# Substitutions in an antibody Fv against UPF0102 protein DEQ75_02000

The target was UPF0102 protein DEQ75_02000 from Pseudomonadota: MTKSRKKAEWNGRMAEHLVALFYRIRGYRLLHRRYRCHGGEIDLIMTRRSTFAFIEVKWRARADTPLDAVLPGPRQRRRIRAAASHFLAGIGMMEPVCRFDIVILSGWLNWLIYADTD

The starting Fv, with its heavy chain (HC) and light chain (LC) each numbered sequentially, was: VH: QVHLVQSGSELKKPGASVKVSCKASGYTITYGAIKWVRQAPGQGLEWMGWIFEAIEGTAYAQGFTGRFVFSLDTSVDTAFLEISSLKTEDTGIYYCATIPIDPDSDSDEDLEERQVWGRGTLVTVSS VL: QSVLTQPPSASGTPGQSVNISCSGSSSNIGAGDVYWYQQLPGTAPKLLIYRNNNRPSGVPDRFSGSKSDTSASLAISGLRSEDEADYYCATSDKSLKAWLFGGGTKLTVL

Computed backbone of the complex, before any changes:
Amino acid sequence: MTKSRKKAEWNGRMAEHLVALFYRIRGYRLLHRRYRCHGGEIDLIMTRRSTFAFIEVKWRARADTPLDAVLPGPRQRRRIRAAASHFLAGIGMMEPVCRFDIVILSGWLNWLIYADTD
Amino acid sequence: QVHLVQSGSELKKPGASVKVSCKASGYTITYGAIKWVRQAPGQGLEWMGWIFEAIEGTAYAQGFTGRFVFSLDTSVDTAFLEISSLKTEDTGIYYCATIPIDPDSDSDEDLEERQVWGRGTLVTVSS
Amino acid sequence: QSVLTQPPSASGTPGQSVNISCSGSSSNIGAGDVYWYQQLPGTAPKLLIYRNNNRPSGVPDRFSGSKSDTSASLAISGLRSEDEADYYCATSDKSLKAWLFGGGTKLTVL
């Protein structure tokens, strides 16, 4: 395994931890990391005051990488929604308040949080 | 290994109160809705509602919004069902159930496969 | 009278197949996923089928679930004497904002 590939994997894992910490400071509680089901996957599931935040974390190695190269496309967005529905059904929640967040990190101090309401 | 351990049988008179306990072991009760289900003698299952600490949420089924109170003591991982002003029609077995969530789990197992039920607590209300 | 309607009883002989129906409406079975529970005498319910047609680990493949429109069915093939139990369908209802159990079906294996 190359040093570059191993560093990218480590950065991805650390980005998820930092994002989880960021949300915890804002009063969110972690419910699940890397939730997988048939048909989808979500990086972080967090909750605050009966609101569920389904969070996708993206690492952008360079700040000048175009956003459309990092943002999830229509297929990934459908998979995120499918996984969210699967999780909510699995824990027996009916009509929860949900938000879908995409957090893009360009280096460890440059954060962009993009709310995907549709 | 996850278990829900329920308190023992209760014999009560009408008008009294009862508090049934449901102790979680093998996971933190914060991370799973505790659902309560009643089964009157010879009858089917009846959903009463749930309490879920992680989301600070509680819901009661219609018919259970008055004399029935769910609560938690997270310091001892225990859920409680309190029934006040007991009536003879409150006689039945009261089950607690949950689907534990482990935030750090790397398992591909569907959440429903983790479902756990207590053995039930018989509450008998008779004069 | 349960919102989810099941036949009160069903029977079969060892080796036969039986179906247990569960009839609901567009606000419950038509809008959500169906679950099935087995309750052996004197015991707590056990999850048998989840989200319409999935079997938990340890449930034999002779148990299967299906759903069509506002109805669901539990099929049990190769009946065995240990299948004698009460069977409940369950689902959420979006209109009532509640979880529902069917009235239950007592299965007798003759």

All structures and outcomes here were computed predictions, and none was confirmed by experiment.

## Step 1. HC Glu56→Asp

HC Glu56→Asp, in CDR-H2, was predicted to be tolerated, and the starting design remained the running best. Glutamate had only grazed the target loop residues Arg49 and Ser50, and aspartate grazed Ser50 alone. With so little contact, shortening the side chain probably had little to disturb.

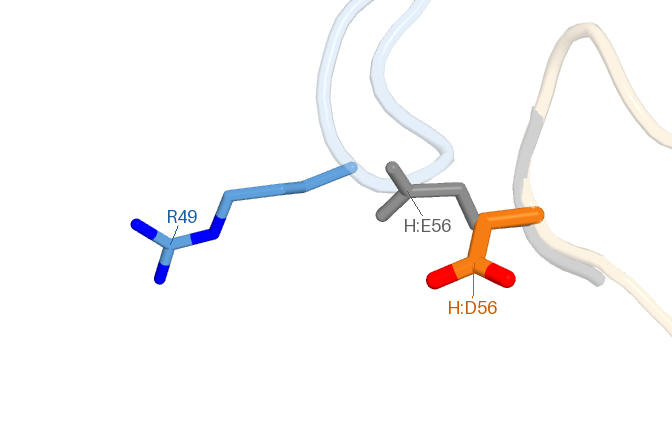
HC Glu56→Asp beside target Arg49, with the old side chain in gray, the new one in orange and the target in blue. Throughout, dashed lines are the polar contacts of just the one model drawn; the text counts only contacts that most of the models share.

## Step 2. HC Ala54→Phe

With HC Ala54→Phe in CDR-H2, predicted affinity fell. Alanine had brushed target Arg29, Leu31 and Thr47. Phenylalanine pressed against these and Leu30, and its backbone hydrogen-bonded to Arg29. However, HC Tyr31 lost contact with target Arg29 and Leu31, and HC Glu53 lost its backbone hydrogen bond to Arg29. The ring seemed to make room for itself at its neighbours' expense.

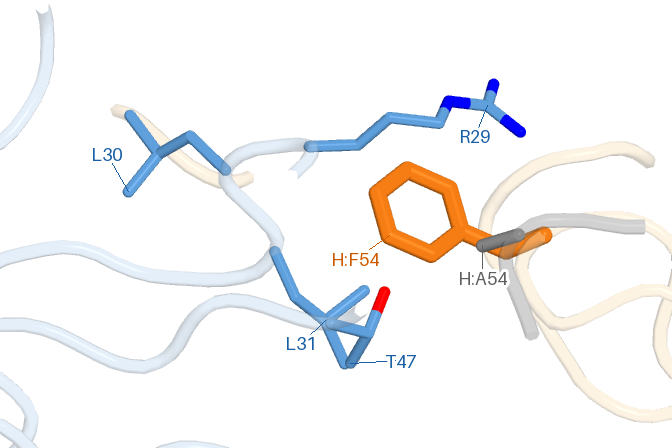
HC Ala54→Phe with target Arg29, Leu30, Leu31 and Thr47.

## Step 3. LC Arg51→Asn

LC Arg51→Asn, in CDR-L2, was predicted to be severely damaging. Arginine had lain against His86 on a target helix and hydrogen-bonded to it. Asparagine may have been too short to do the same, but the variant could not be placed reliably on the target, so its contacts were unknown.

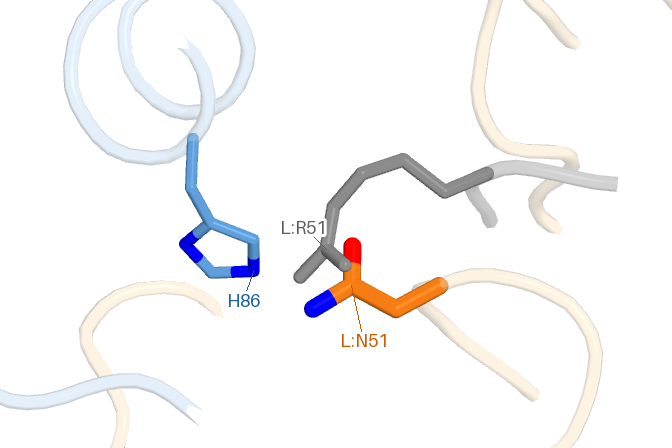
LC Arg51→Asn with target His86.

## Step 4. HC Pro103→Tyr

HC Pro103→Tyr, in CDR-H3, came out far behind in the prediction. Proline had rested on the target strand residues Leu30 and Leu31, with a main-chain hydrogen bond to the backbone of Arg33. No trustworthy complex emerged for tyrosine. Plausibly, the compact, rigid proline held a loop shape that a large aromatic residue could not.

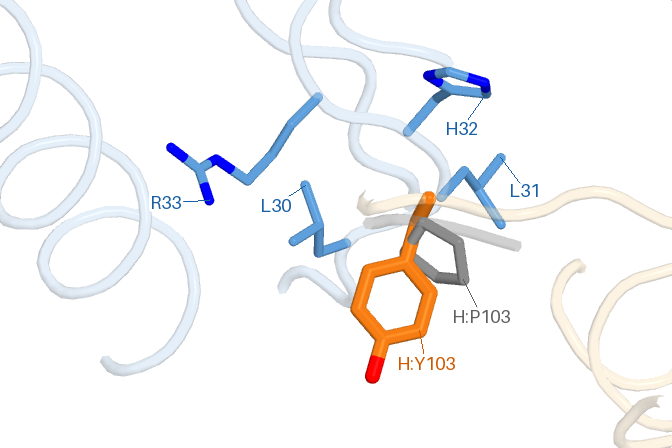
HC Pro103→Tyr with target Leu30, Leu31, His32 and Arg33.

## Step 5. HC Ile55→Tyr

With HC Ile55→Tyr in CDR-H2, predicted affinity rose sharply, and the variant became the running best. Isoleucine had contacted target Thr47, Phe52 and Met93. Tyrosine gave up Thr47 but spread across Ser50, Thr51, Phe52, Met93 and Pro96. It preserved the main-chain pairing with target Ser50, and its side chain also hydrogen-bonded to that residue's backbone.

Nearby, HC Glu56 engaged target Arg49 and Ser50, although in CDR-H3 HC Pro103 lost its bond to target Arg33. A broad ring with a polar tip appeared to suit this patch of hydrophobic side chains and accessible backbone.

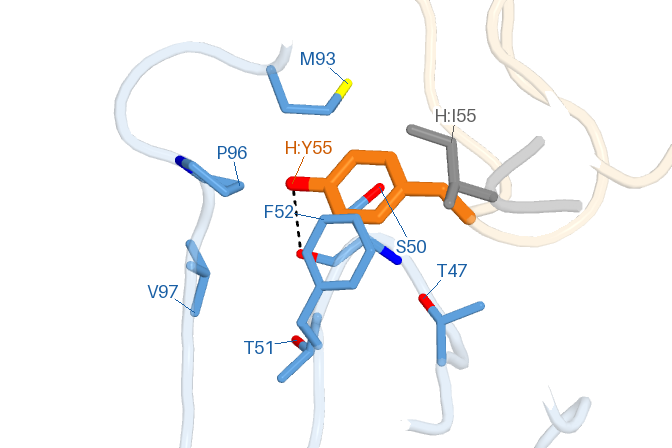
HC Ile55→Tyr with target Thr47, Ser50, Thr51, Phe52, Met93 and Pro96.

## Step 6. HC Glu53→Asp

HC Glu53→Asp, in CDR-H2, badly underperformed the new running best in silico. Glutamate had held target Arg29 through a salt bridge and a backbone hydrogen bond. Aspartate made neither and merely skimmed target Arg49 and Ser50. Since the charge was unchanged, reach was the likely issue.

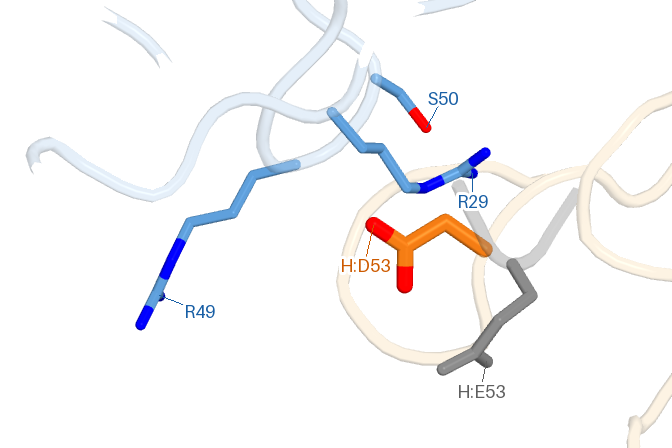
HC Glu53→Asp with target Arg29, Arg49 and Ser50.

## Step 7. HC Glu56→Asp

HC Glu56→Asp, now tried beside HC Tyr55, left predicted affinity about level and was not kept. Glutamate had leaned on target Arg49 and hydrogen-bonded to its backbone. Aspartate lost these contacts but retained the bond from its own backbone to target Ser50, while HC Tyr31 regained target Arg29. The Arg49 contacts were apparently either minor or offset.

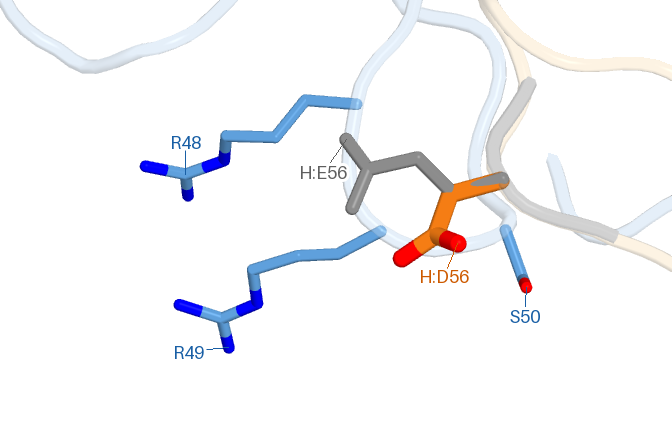
HC Glu56→Asp with target Arg48, Arg49 and Ser50.

## Step 8. HC Tyr55→Arg

The HC Tyr55→Arg variant was predicted to bind worse. Arginine found no lasting contact in place of tyrosine's packing and hydrogen bonds, and HC Glu56 lost its backbone bond to target Ser50. A flexible cation was probably a poor match for a largely hydrophobic patch close to target Arg48 and Arg49.

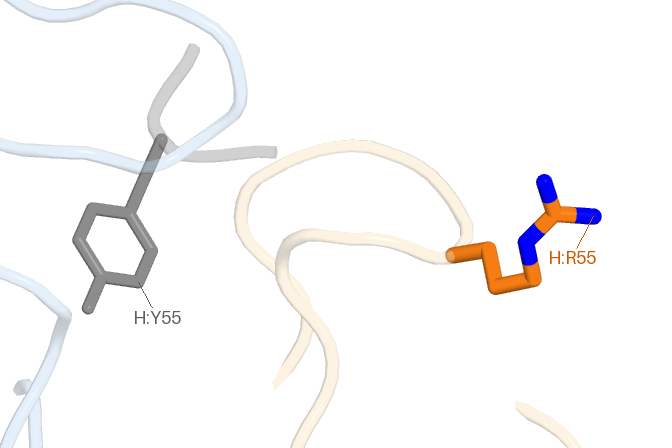
HC Tyr55→Arg, with the old binder superimposed on the new pose and no target residue near enough to be drawn.

## Step 9. HC Leu111→Glu

HC Leu111→Glu, in CDR-H3, came out behind in the prediction. Leucine had sat against Phe87 and Gly90 on the target helix, whereas glutamate contacted target His32 and hydrogen-bonded to it. The new polar interaction seemingly did not repay the loss of nonpolar contact with the helix.

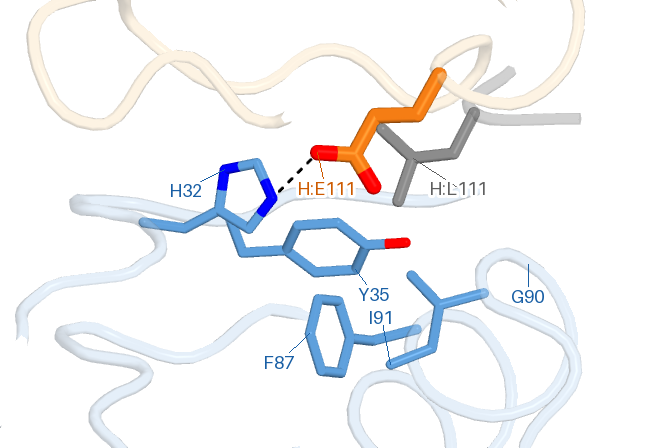
HC Leu111→Glu with target His32, Tyr35, Phe87, Gly90 and Ile91.

## Step 10. HC Tyr55→Leu

With HC Tyr55→Leu, predicted affinity fell steeply. Leucine kept the main-chain pairing with target Ser50 and touched Thr47, Ser50 and Phe52, but it missed Thr51, Met93 and Pro96 and could offer no side-chain hydrogen bond. Together with the isoleucine and arginine results, this suggested that neither hydrophobicity nor length was enough. No variant separated the contribution of tyrosine's ring from that of its hydroxyl.

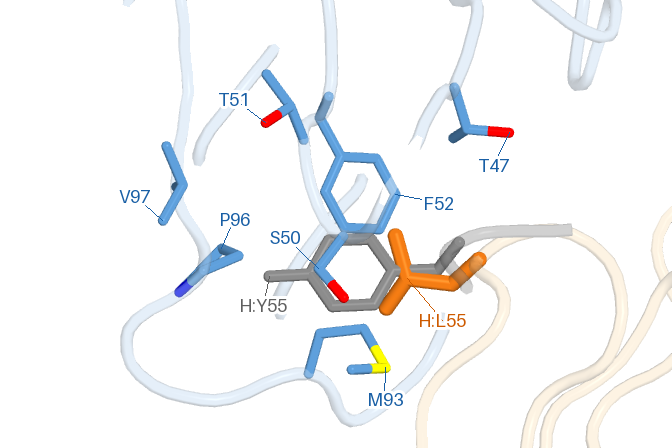
HC Tyr55→Leu with target Thr47, Ser50, Thr51, Phe52, Met93 and Pro96.

## Step 11. LC Ser92→Ile

LC Ser92→Ile, in CDR-L3, was predicted to be tolerated, with no clear gain, so serine stayed. Both residues lay against Met94 in a target loop. The more hydrophobic side chain reached no new partner, which may explain the level result.

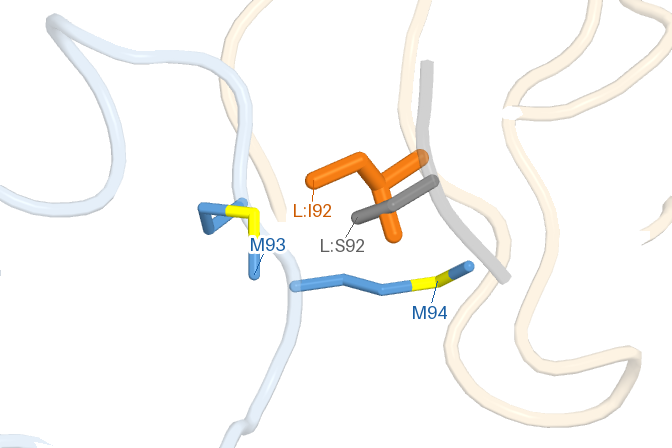
LC Ser92→Ile with target Met93 and Met94.

## Step 12. HC Trp50→Tyr

HC Trp50→Tyr, in CDR-H2, outperformed the running best in silico and was carried forward with HC Tyr55. Either ring rested on target Met93, and the only added contact was between HC Ala54 and target Arg29. The smaller ring may have let the loop settle closer, but the contacts did not clearly explain the gain.

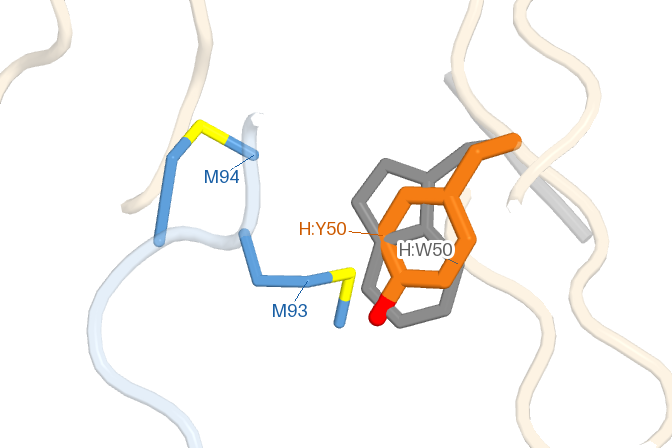
HC Trp50→Tyr with target Met93 and Met94.

## Step 13. HC Ile101→Glu

HC Ile101→Glu, in CDR-H3, was predicted to be highly damaging. Isoleucine had bridged Leu31 on the target strand and Ile91 on the helix. Glutamate made only glancing contacts there, and HC Tyr31 and HC Pro103 also came away from target Leu31. Placing a carboxylate between these nonpolar side chains probably cost too much in lost hydration.

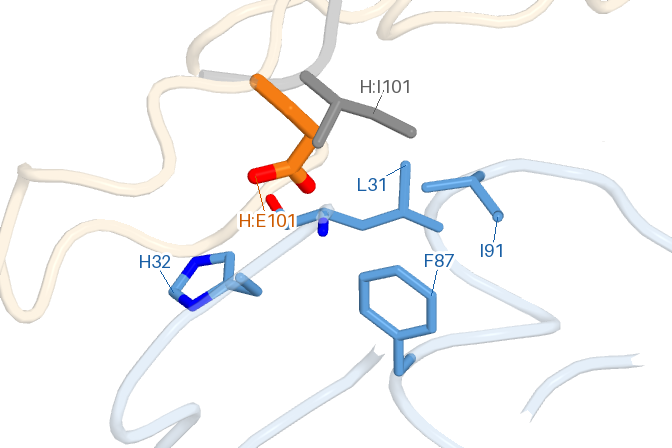
HC Ile101→Glu with target Leu31, His32, Phe87 and Ile91.

## Step 14. HC Lys35→Asn

HC Lys35→Asn, in CDR-H1, came out about even in the prediction and was not adopted. Lysine had hydrogen-bonded to the backbone of target Ile91 and touched Gly92, while asparagine had no consistent target contact. Gains elsewhere may have compensated: LC Trp99 met target Gly92 and bonded to its backbone, and HC Asp104 formed a salt bridge with target Arg33.

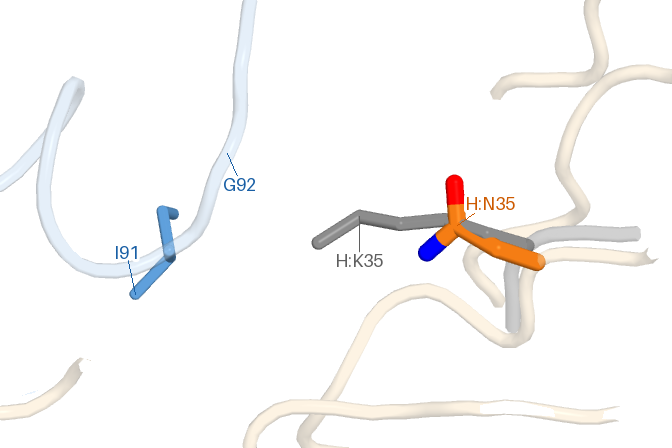
HC Lys35→Asn with target Ile91 and Gly92.

## Step 15. HC Lys35→Ser

HC Lys35→Ser underperformed in silico, so lysine remained. Like asparagine, serine lost lysine's contacts while LC Trp99 took up target Gly92. This time the HC Asp104 salt bridge did not appear, and HC Tyr31 lost target Leu31. The difference between the two substitutions may therefore have arisen elsewhere in the interface.

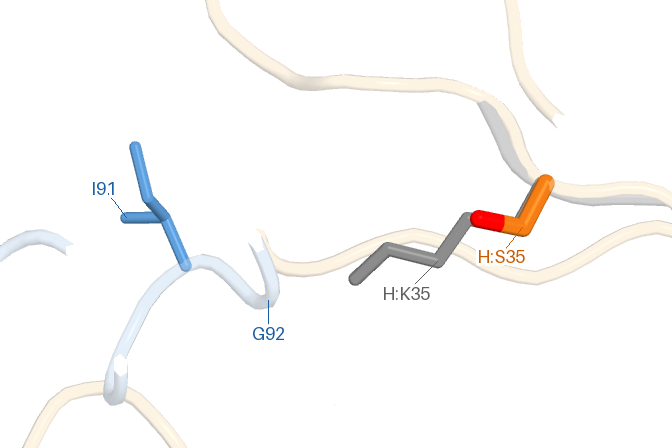
HC Lys35→Ser with target Ile91 and Gly92.

## Step 16. LC Ser92→Trp

LC Ser92→Trp was predicted to be advantageous and joined the running best. Tryptophan kept the contact with target Met94 and extended to Glu95, both touching it and hydrogen-bonding to it. The indole's reach and NH donor, which isoleucine lacked, were likely reasons.

Elsewhere, HC Pro103 and HC Asp104 regained their bonds to target Arg33, and LC Trp99 met target Gly92. In exchange, the CDR-H1 residues HC Thr30, HC Tyr31 and HC Lys35 lost interactions with target Arg29, Leu31 and Ile91, respectively.

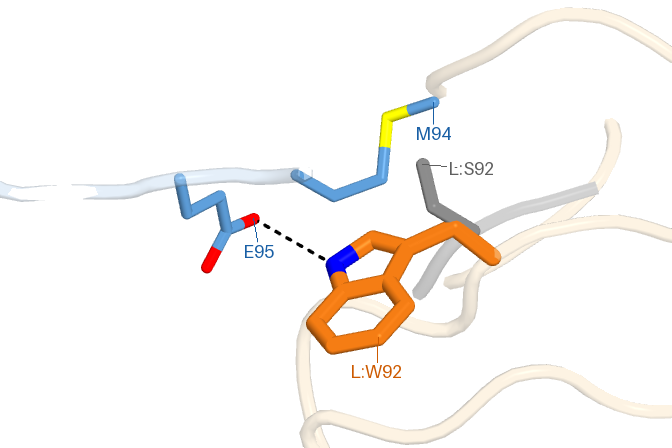
LC Ser92→Trp with target Met94 and Glu95.

## The final design

The best design overall combined HC Trp50→Tyr, HC Ile55→Tyr and LC Ser92→Trp. Its interface was modelled with confidence, and it was predicted to bind far better than the starting Fv.

Its sequence was: VH: QVHLVQSGSELKKPGASVKVSCKASGYTITYGAIKWVRQAPGQGLEWMGYIFEAYEGTAYAQGFTGRFVFSLDTSVDTAFLEISSLKTEDTGIYYCATIPIDPDSDSDEDLEERQVWGRGTLVTVSS VL: QSVLTQPPSASGTPGQSVNISCSGSSSNIGAGDVYWYQQLPGTAPKLLIYRNNNRPSGVPDRFSGSKSDTSASLAISGLRSEDEADYYCATWDKSLKAWLFGGGTKLTVL

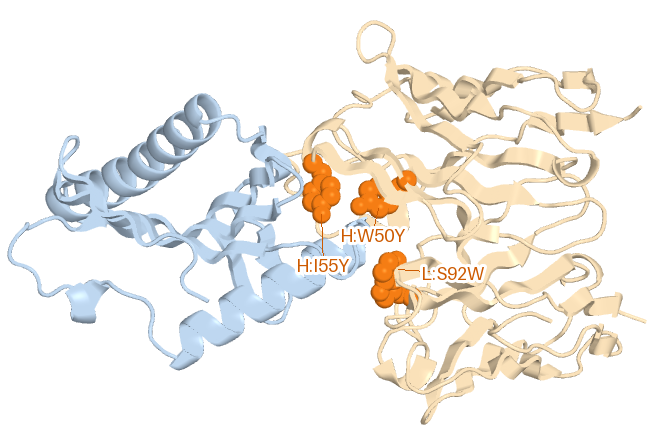
The whole final complex, with the target in pale blue, the binder in pale orange and the side chains that differ from the start as orange spheres.

## What this target wanted from a binder

The predictions favored aromatic side chains around the target loop from Met93 to Pro96. The clearest preference was for tyrosine at HC 55, which also reached target Ser50 and Phe52. Tyrosine was preferred to tryptophan at HC 50, and tryptophan at LC 92 spanned target Met94 and Glu95.

Along the target strand and helix, they favored nonpolar CDR-H3 residues: HC Ile101, HC Pro103 and HC Leu111. They also favored long polar side chains with specific partners, namely HC Glu53 for target Arg29 and LC Arg51 for target His86. HC 56 accepted either acidic residue, and HC 35 accepted asparagine in place of lysine.

The predictions argued against glutamate at HC 101 or HC 111, aliphatic residues or arginine at HC 55, bulky aromatics at HC 54 or HC 103, shorter side chains at HC 53 or LC 51, and serine at HC 35.